The target is thioredoxin from Thermoplasmata, and the sequence shown may be only one domain of it.

Target: MPDTTGGEEADEDPELLEIRQRKLQEMMNSMSDNGTDTSDWPSAPIEVTDDNIDELSAKYSQLVVDCWAEWCGPCRMLGPTIEEIAGELQGKVVFGKLNTDENRKIPRQYGIMSIPTILYFKEGEVVGKTVGALPKEYIMEAIEQAYPEGS

Starting binder: MTKKEAAEEFIERVEEYLENNPDISEEDRTELERLREVLYTIRNDPDGMEAESRFYFVKLLYKEYKDDEDYIDESLKENLIRMYELITQ

Nobody has measured binding for any of these designs: the structures and the outcomes below are all computed, so read them as predictions.

Round one is a single substitution in the binder, leucine 61 to glutamate. Per the run, it appears to compromise predicted binding badly, so the starting design stays the current lead. Leu61 is on helix 3 and has no steady contact with the target, and the model can't place the glutamate reliably. The contacts don't explain the drop. Perhaps Leu61 supports the binder's own packing, which a charge would disturb.

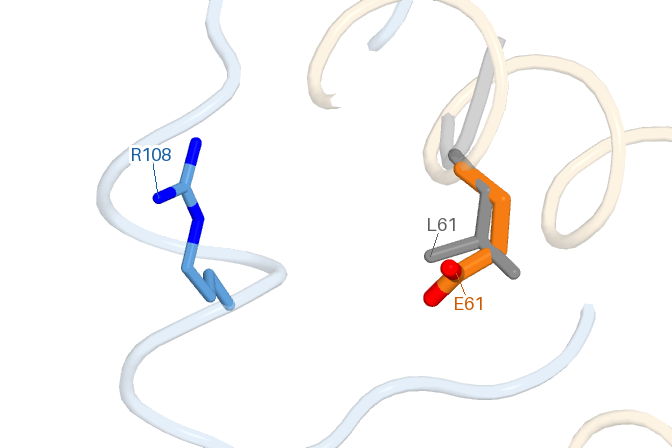
Close-up of leucine 61 to glutamate, with the old side chain in gray, the new one in orange and the target's Arg108 in blue. Each close-up shows one of several predicted models, with close polar atoms joined by dashes; the text goes by what most predictions agree on, which may be fewer bonds.

Next comes aspartate 67 to glutamate, further along helix 3. Predicted affinity after this substitution stands below that of the current lead, by a plain margin, and the lead is unchanged. Asp67 forms a salt bridge with the target's Arg104, and the glutamate still forms it. Charge is conserved and only length changes, so the extra length may be what hurts, though the contacts don't show how.

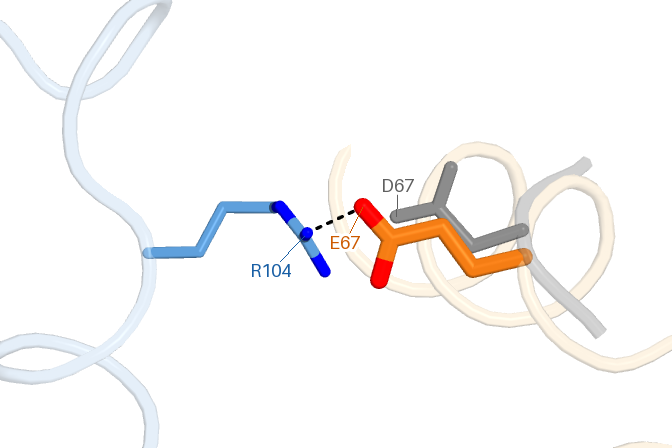
Close-up of aspartate 67 to glutamate, with the target's Arg104.

Back to position 61, this time leucine to isoleucine. Bearing this substitution, the binder is predicted to bind the target much less strongly, and the lead stands. Neither side chain has a steady target contact, so the interface again offers no explanation. Isoleucine is just as greasy as leucine and differs in shape, which suggests that shape matters here, possibly for packing inside the binder.

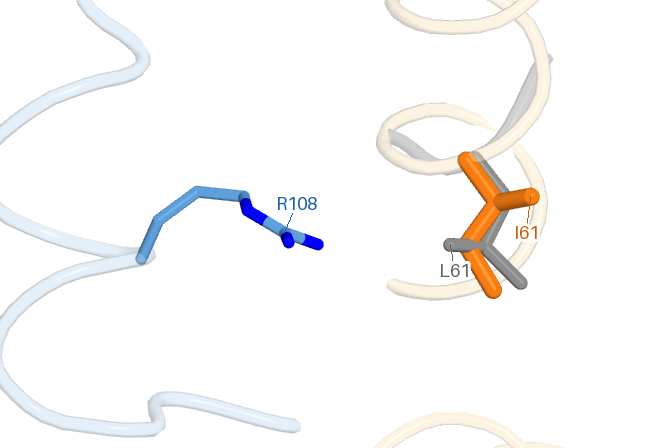
Close-up of leucine 61 to isoleucine, with the target's Arg108.

This round pairs glutamate 31 to glutamine (helix 2) with tyrosine 56 to leucine (helix 3). Per the run, the pair appears to compromise predicted binding severely, and neither is kept. In the lead, Glu31 has a salt bridge with the target's Arg108, while Tyr56 lies against Trp71, Thr100 and the stretch Ile112 to Ile115. Neither replacement gets a trustworthy position. Glutamine has no charge for Arg108 and leucine has no aromatic ring, but the round can't separate the two effects.

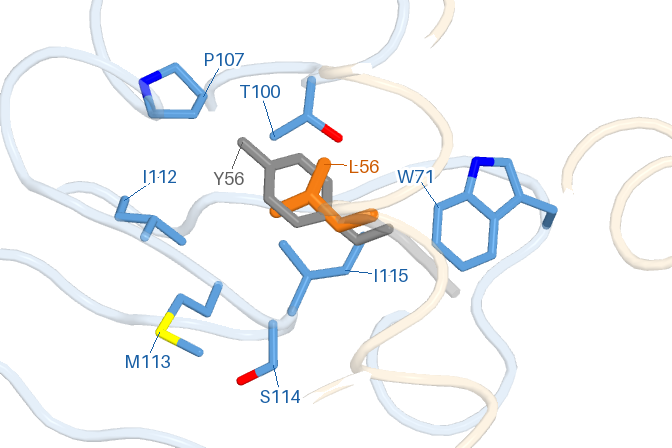
Close-up of tyrosine 56 to leucine, with the target's Trp71, Thr100, Pro107 and Ile112 to Ile115.

Now two changes on helix 3: phenylalanine 55 to arginine and lysine 59 to tryptophan. Predicted affinity after the pair stands far below that of the current lead, which carries on. Both original side chains rest on the target's Trp71, and the model is unsure where either new one goes. The likely cost is losing that shared cover over Trp71, but blame can't be assigned to one substitution.

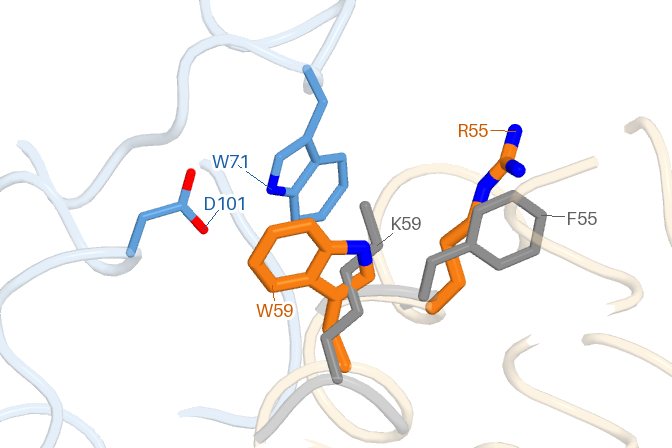
Close-up of lysine 59 to tryptophan and phenylalanine 55 to arginine, with the target's Trp71 and Asp101.

Glutamate 52 to leucine, also on helix 3, is tested alone. Bearing it, the binder is predicted to bind the target much less strongly, so Glu52 stays. Its side chain hydrogen-bonds to the backbone of the target's Gly73 and touches Pro74. Leucine's side chain can't hydrogen-bond, which probably accounts for much of the loss, and its modelled placement is uncertain.

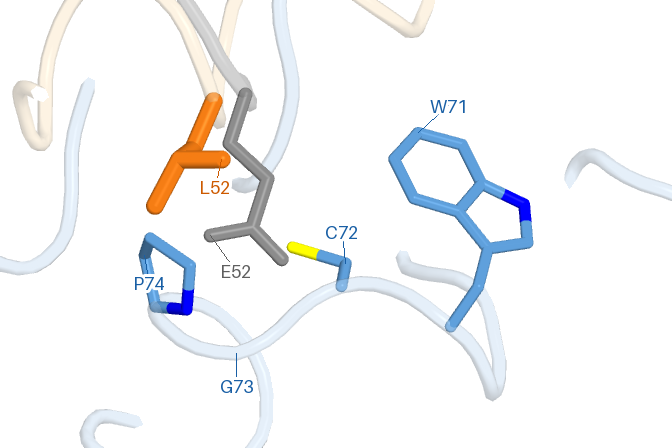
Close-up of glutamate 52 to leucine, with the target's Trp71, Cys72, Gly73 and Pro74.

Another pair: arginine 34 to glutamate on helix 2 and arginine 54 to tryptophan on helix 3. Per the run, together they appear to compromise predicted binding heavily, and both are dropped. Arg34 sits against the target's Met113, while Arg54 only grazes Met113 and Ser114. Neither new side chain is confidently placed. Swapping a positive charge for a negative one and adding a bulky ring are both sizeable changes, and the run doesn't say which matters more.

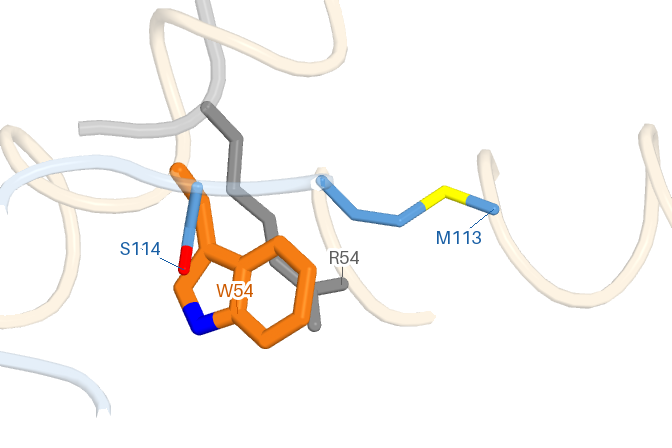
Close-up of arginine 54 to tryptophan, with the target's Met113 and Ser114.

Here glutamate 37 to arginine (helix 2) is combined with tyrosine 56 to phenylalanine (helix 3). Predicted affinity after the pair stands far below that of the current lead, which remains in place. Arg37 still touches the target's Met113, and Phe56 keeps all of tyrosine's contacts while adding Pro107. The binder's Val38 also gains contact with Met113. Elsewhere, two hydrogen bonds vanish: Glu52 to the backbone of Gly73, and Tyr71 to Arg108. Those losses may contribute, but neither substitution can be singled out.

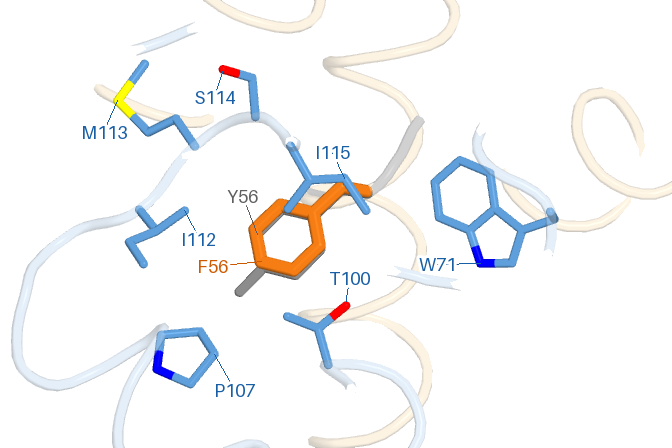
Close-up of tyrosine 56 to phenylalanine, made alongside the change at 37, with the target's Trp71, Thr100, Pro107 and Ile112 to Ile115.

Lysine 63 to leucine is next, on helix 3. Bearing it, the binder is predicted to bind the target much less strongly, and lysine is retained. Lys63 makes a salt bridge with the target's Asp101, hydrogen-bonds to that residue's backbone, and lies against Arg104. Leucine has no charge to offer Asp101, the likeliest reason for the drop, and its position isn't modelled with confidence.

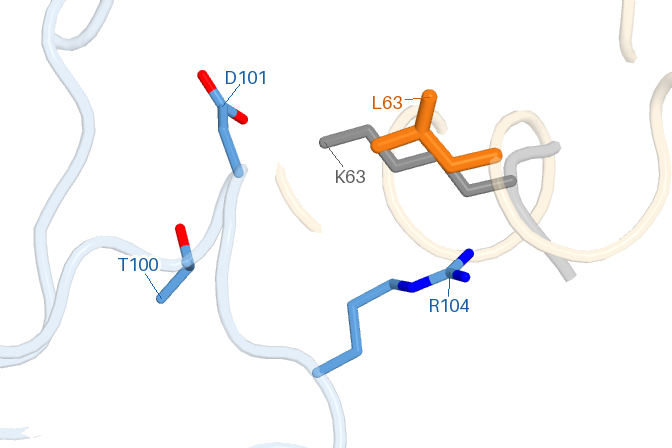
Close-up of lysine 63 to leucine, with the target's Thr100, Asp101 and Arg104.

Position 59 returns with lysine to arginine. Per the run, this substitution appears to boost predicted binding by a plain margin, so it is carried forward and the current lead now has Arg59. Both side chains rest on the target's Trp71, so the list of contacts is identical. Arginine keeps the positive charge and has a larger, flat end group, which may cover the tryptophan ring better.

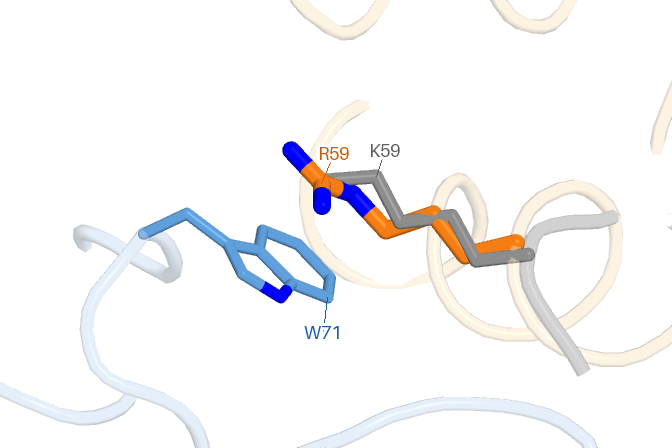
Close-up of lysine 59 to arginine, with the target's Trp71.

With Arg59 in place, tyrosine 56 to aspartate is tried. Predicted affinity after this substitution stands far below that of the current lead, and tyrosine stays. The aromatic ring against Trp71, Thr100 and Ile112 to Ile115 is gone, and the model doesn't settle on a place for aspartate. A small charged group is probably a poor substitute on this largely greasy surface.

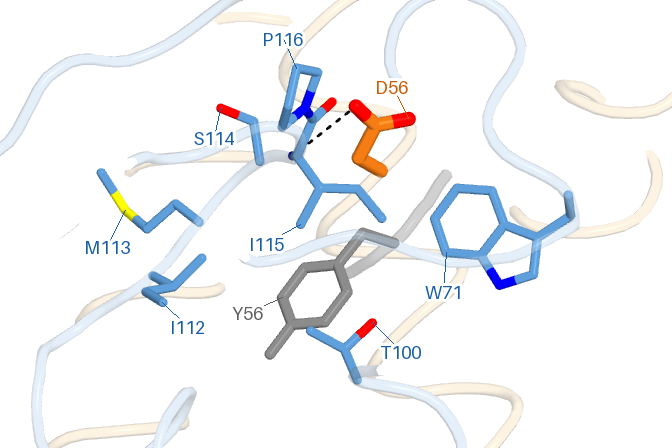
Close-up of tyrosine 56 to aspartate, with the target's Trp71, Thr100 and Ile112 to Pro116.

Tyrosine 56 to phenylalanine now appears on its own. Bearing it, the binder is predicted to bind the target less strongly, a plain loss rather than a large one, and the lead is unchanged. Phenylalanine keeps every contact tyrosine had and adds Pro107, while Glu52 loses its contact with Pro74. The only atom removed is the hydroxyl oxygen, so the hydroxyl seems to help, although no listed contact shows how.

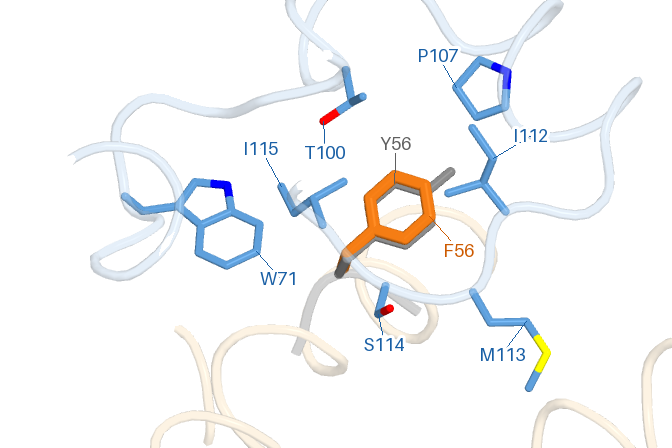
Close-up of tyrosine 56 to phenylalanine on its own, with the target's Trp71, Thr100, Pro107 and Ile112 to Ile115.

The same position then goes from tyrosine to glutamate. Per the run, this appears to compromise predicted binding severely, and Tyr56 is kept. Glutamate is longer than aspartate but still charged and without a ring, and its placement is again unreliable. Losing the aromatic surface is the likely problem.

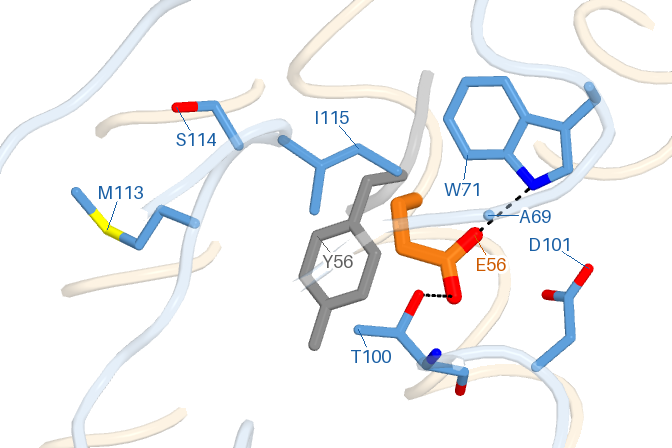
Close-up of tyrosine 56 to glutamate, with the target's Ala69, Trp71, Thr100, Asp101 and Met113 to Ile115.

Two helix 3 changes arrive together: arginine 54 to histidine and glutamate 64 to aspartate. Predicted affinity after the pair stands plainly above that of the current lead, so both join Arg59 in a new lead. His54 rests on the target's Ser114, where arginine made only marginal contact. Asp64 has salt bridges with both Arg104 and Arg108, where glutamate had only Arg104. Val38 also gains contact with Met113, and Glu52 with Trp71. The extra salt bridge is a plausible contributor, but the two substitutions aren't separated.

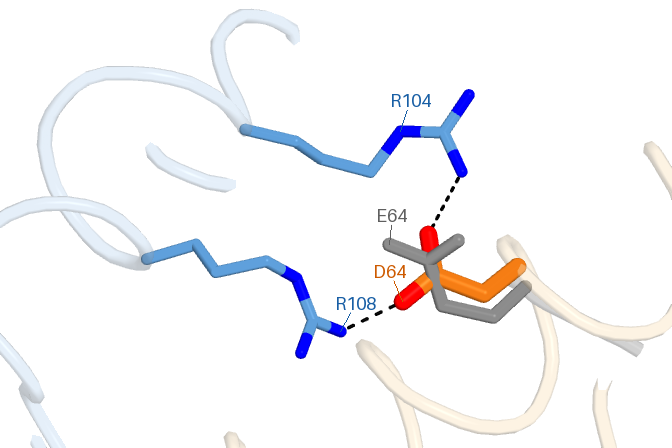
Close-up of glutamate 64 to aspartate, with the target's Arg104 and Arg108.

On that lead, glutamate 31 to glutamine is paired with glutamate 52 to tyrosine. Bearing both, the binder is predicted to bind the target much less strongly, and neither is adopted. Gln31 merely brushes Arg108, without the salt bridge. Tyr52 still touches Trp71 and Pro74, but its hydrogen bond goes to the backbone of Trp71 instead of Gly73. Contacts from Met49 to Met77, and from Leu60 and Tyr71 to Arg108, also disappear. Losing negative charge near Arg108 may be part of it, with the shares unknown.

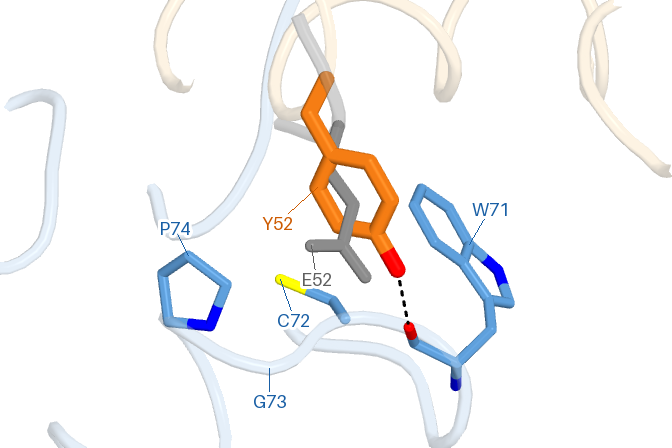
Close-up of glutamate 52 to tyrosine, with the target's Trp71, Cys72, Gly73 and Pro74.

This round joins leucine 60 to aspartate on helix 3 with tyrosine 71 to tryptophan in a loop. Per the run, the pair appears to be neutral for predicted binding, and the lead stays as it was. Leu60 lies against Arg104 and Arg108, whereas Asp60 forms salt bridges with both. Against that, Trp71 of the binder loses tyrosine's hydrogen bond to Arg108, and Lys63 loses its backbone hydrogen bond to Arg104. Gains and losses may roughly cancel.

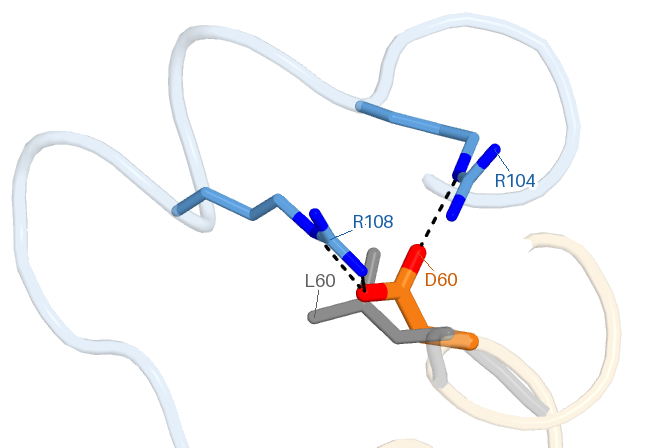
Close-up of leucine 60 to aspartate, with the target's Arg104 and Arg108.

Serine 53 to asparagine (helix 3) comes with tyrosine 71 to isoleucine (loop). Predicted affinity after the pair stands far below that of the current lead, and both are rejected. Asn53 keeps the backbone-to-backbone hydrogen bond with the target's Ile115 and touches that residue, but the serine side chain's own hydrogen bond to the Ile115 backbone is lost. Ile71 can't replace tyrosine's hydrogen bond to Arg108. Either loss could matter.

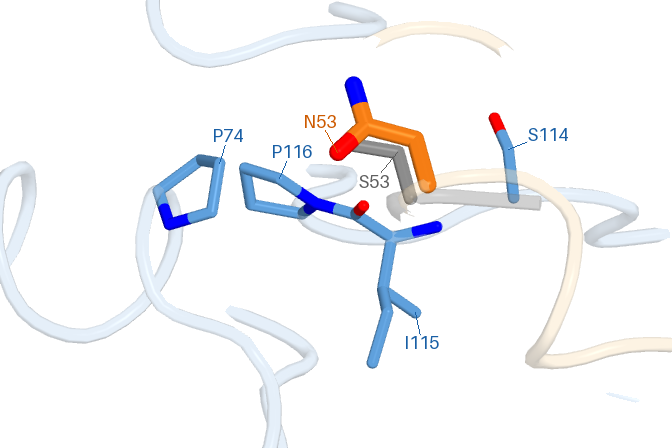
Close-up of serine 53 to asparagine, with the target's Pro74, Ser114, Ile115 and Pro116.

The overall best is therefore the lead carrying lysine 59 to arginine, arginine 54 to histidine and glutamate 64 to aspartate, predicted to bind far more strongly than the starting design.

Best design: MTKKEAAEEFIERVEEYLENNPDISEEDRTELERLREVLYTIRNDPDGMEAESHFYFVRLLYKDYKDDEDYIDESLKENLIRMYELITQ

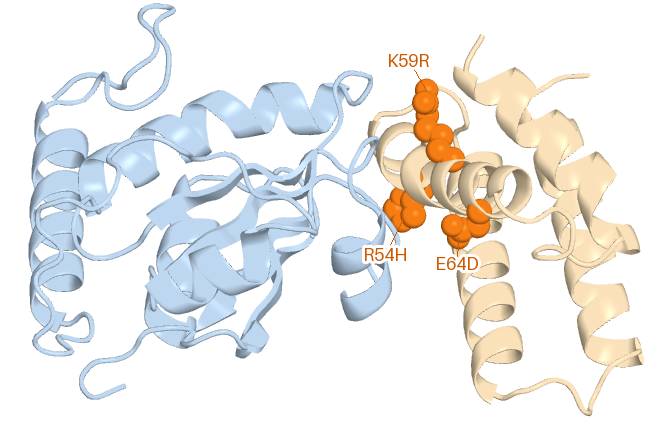
The whole final complex, with the target in pale blue, the binder in pale orange, and the side chains that differ from the start as orange spheres.

So what do the predictions favor against this target? Put tyrosine at 56, over Trp71, Thr100 and Ile112 to Ile115: phenylalanine is the mildest loss there, while aspartate and glutamate cost far more. Keep glutamate at 52 for the Gly73 backbone and lysine at 63 for Asp101; leucine fails badly at both. Arginine suits 59, over Trp71. Near Arg104 and Arg108, negative charge looks useful: aspartate beats glutamate at 67, and aspartate at 64 came with a gain, though shared with histidine 54. Glutamate 31 probably belongs to this group too, but its loss was only tested alongside other changes. Serine 53 and phenylalanine 55 look worth keeping, with the same caveat. Position 60 seems more forgiving, since aspartate there, paired with a change at 71, came out level. Finally, leave leucine 61 alone: it has no steady contact with the target, yet both replacements were predicted to be costly.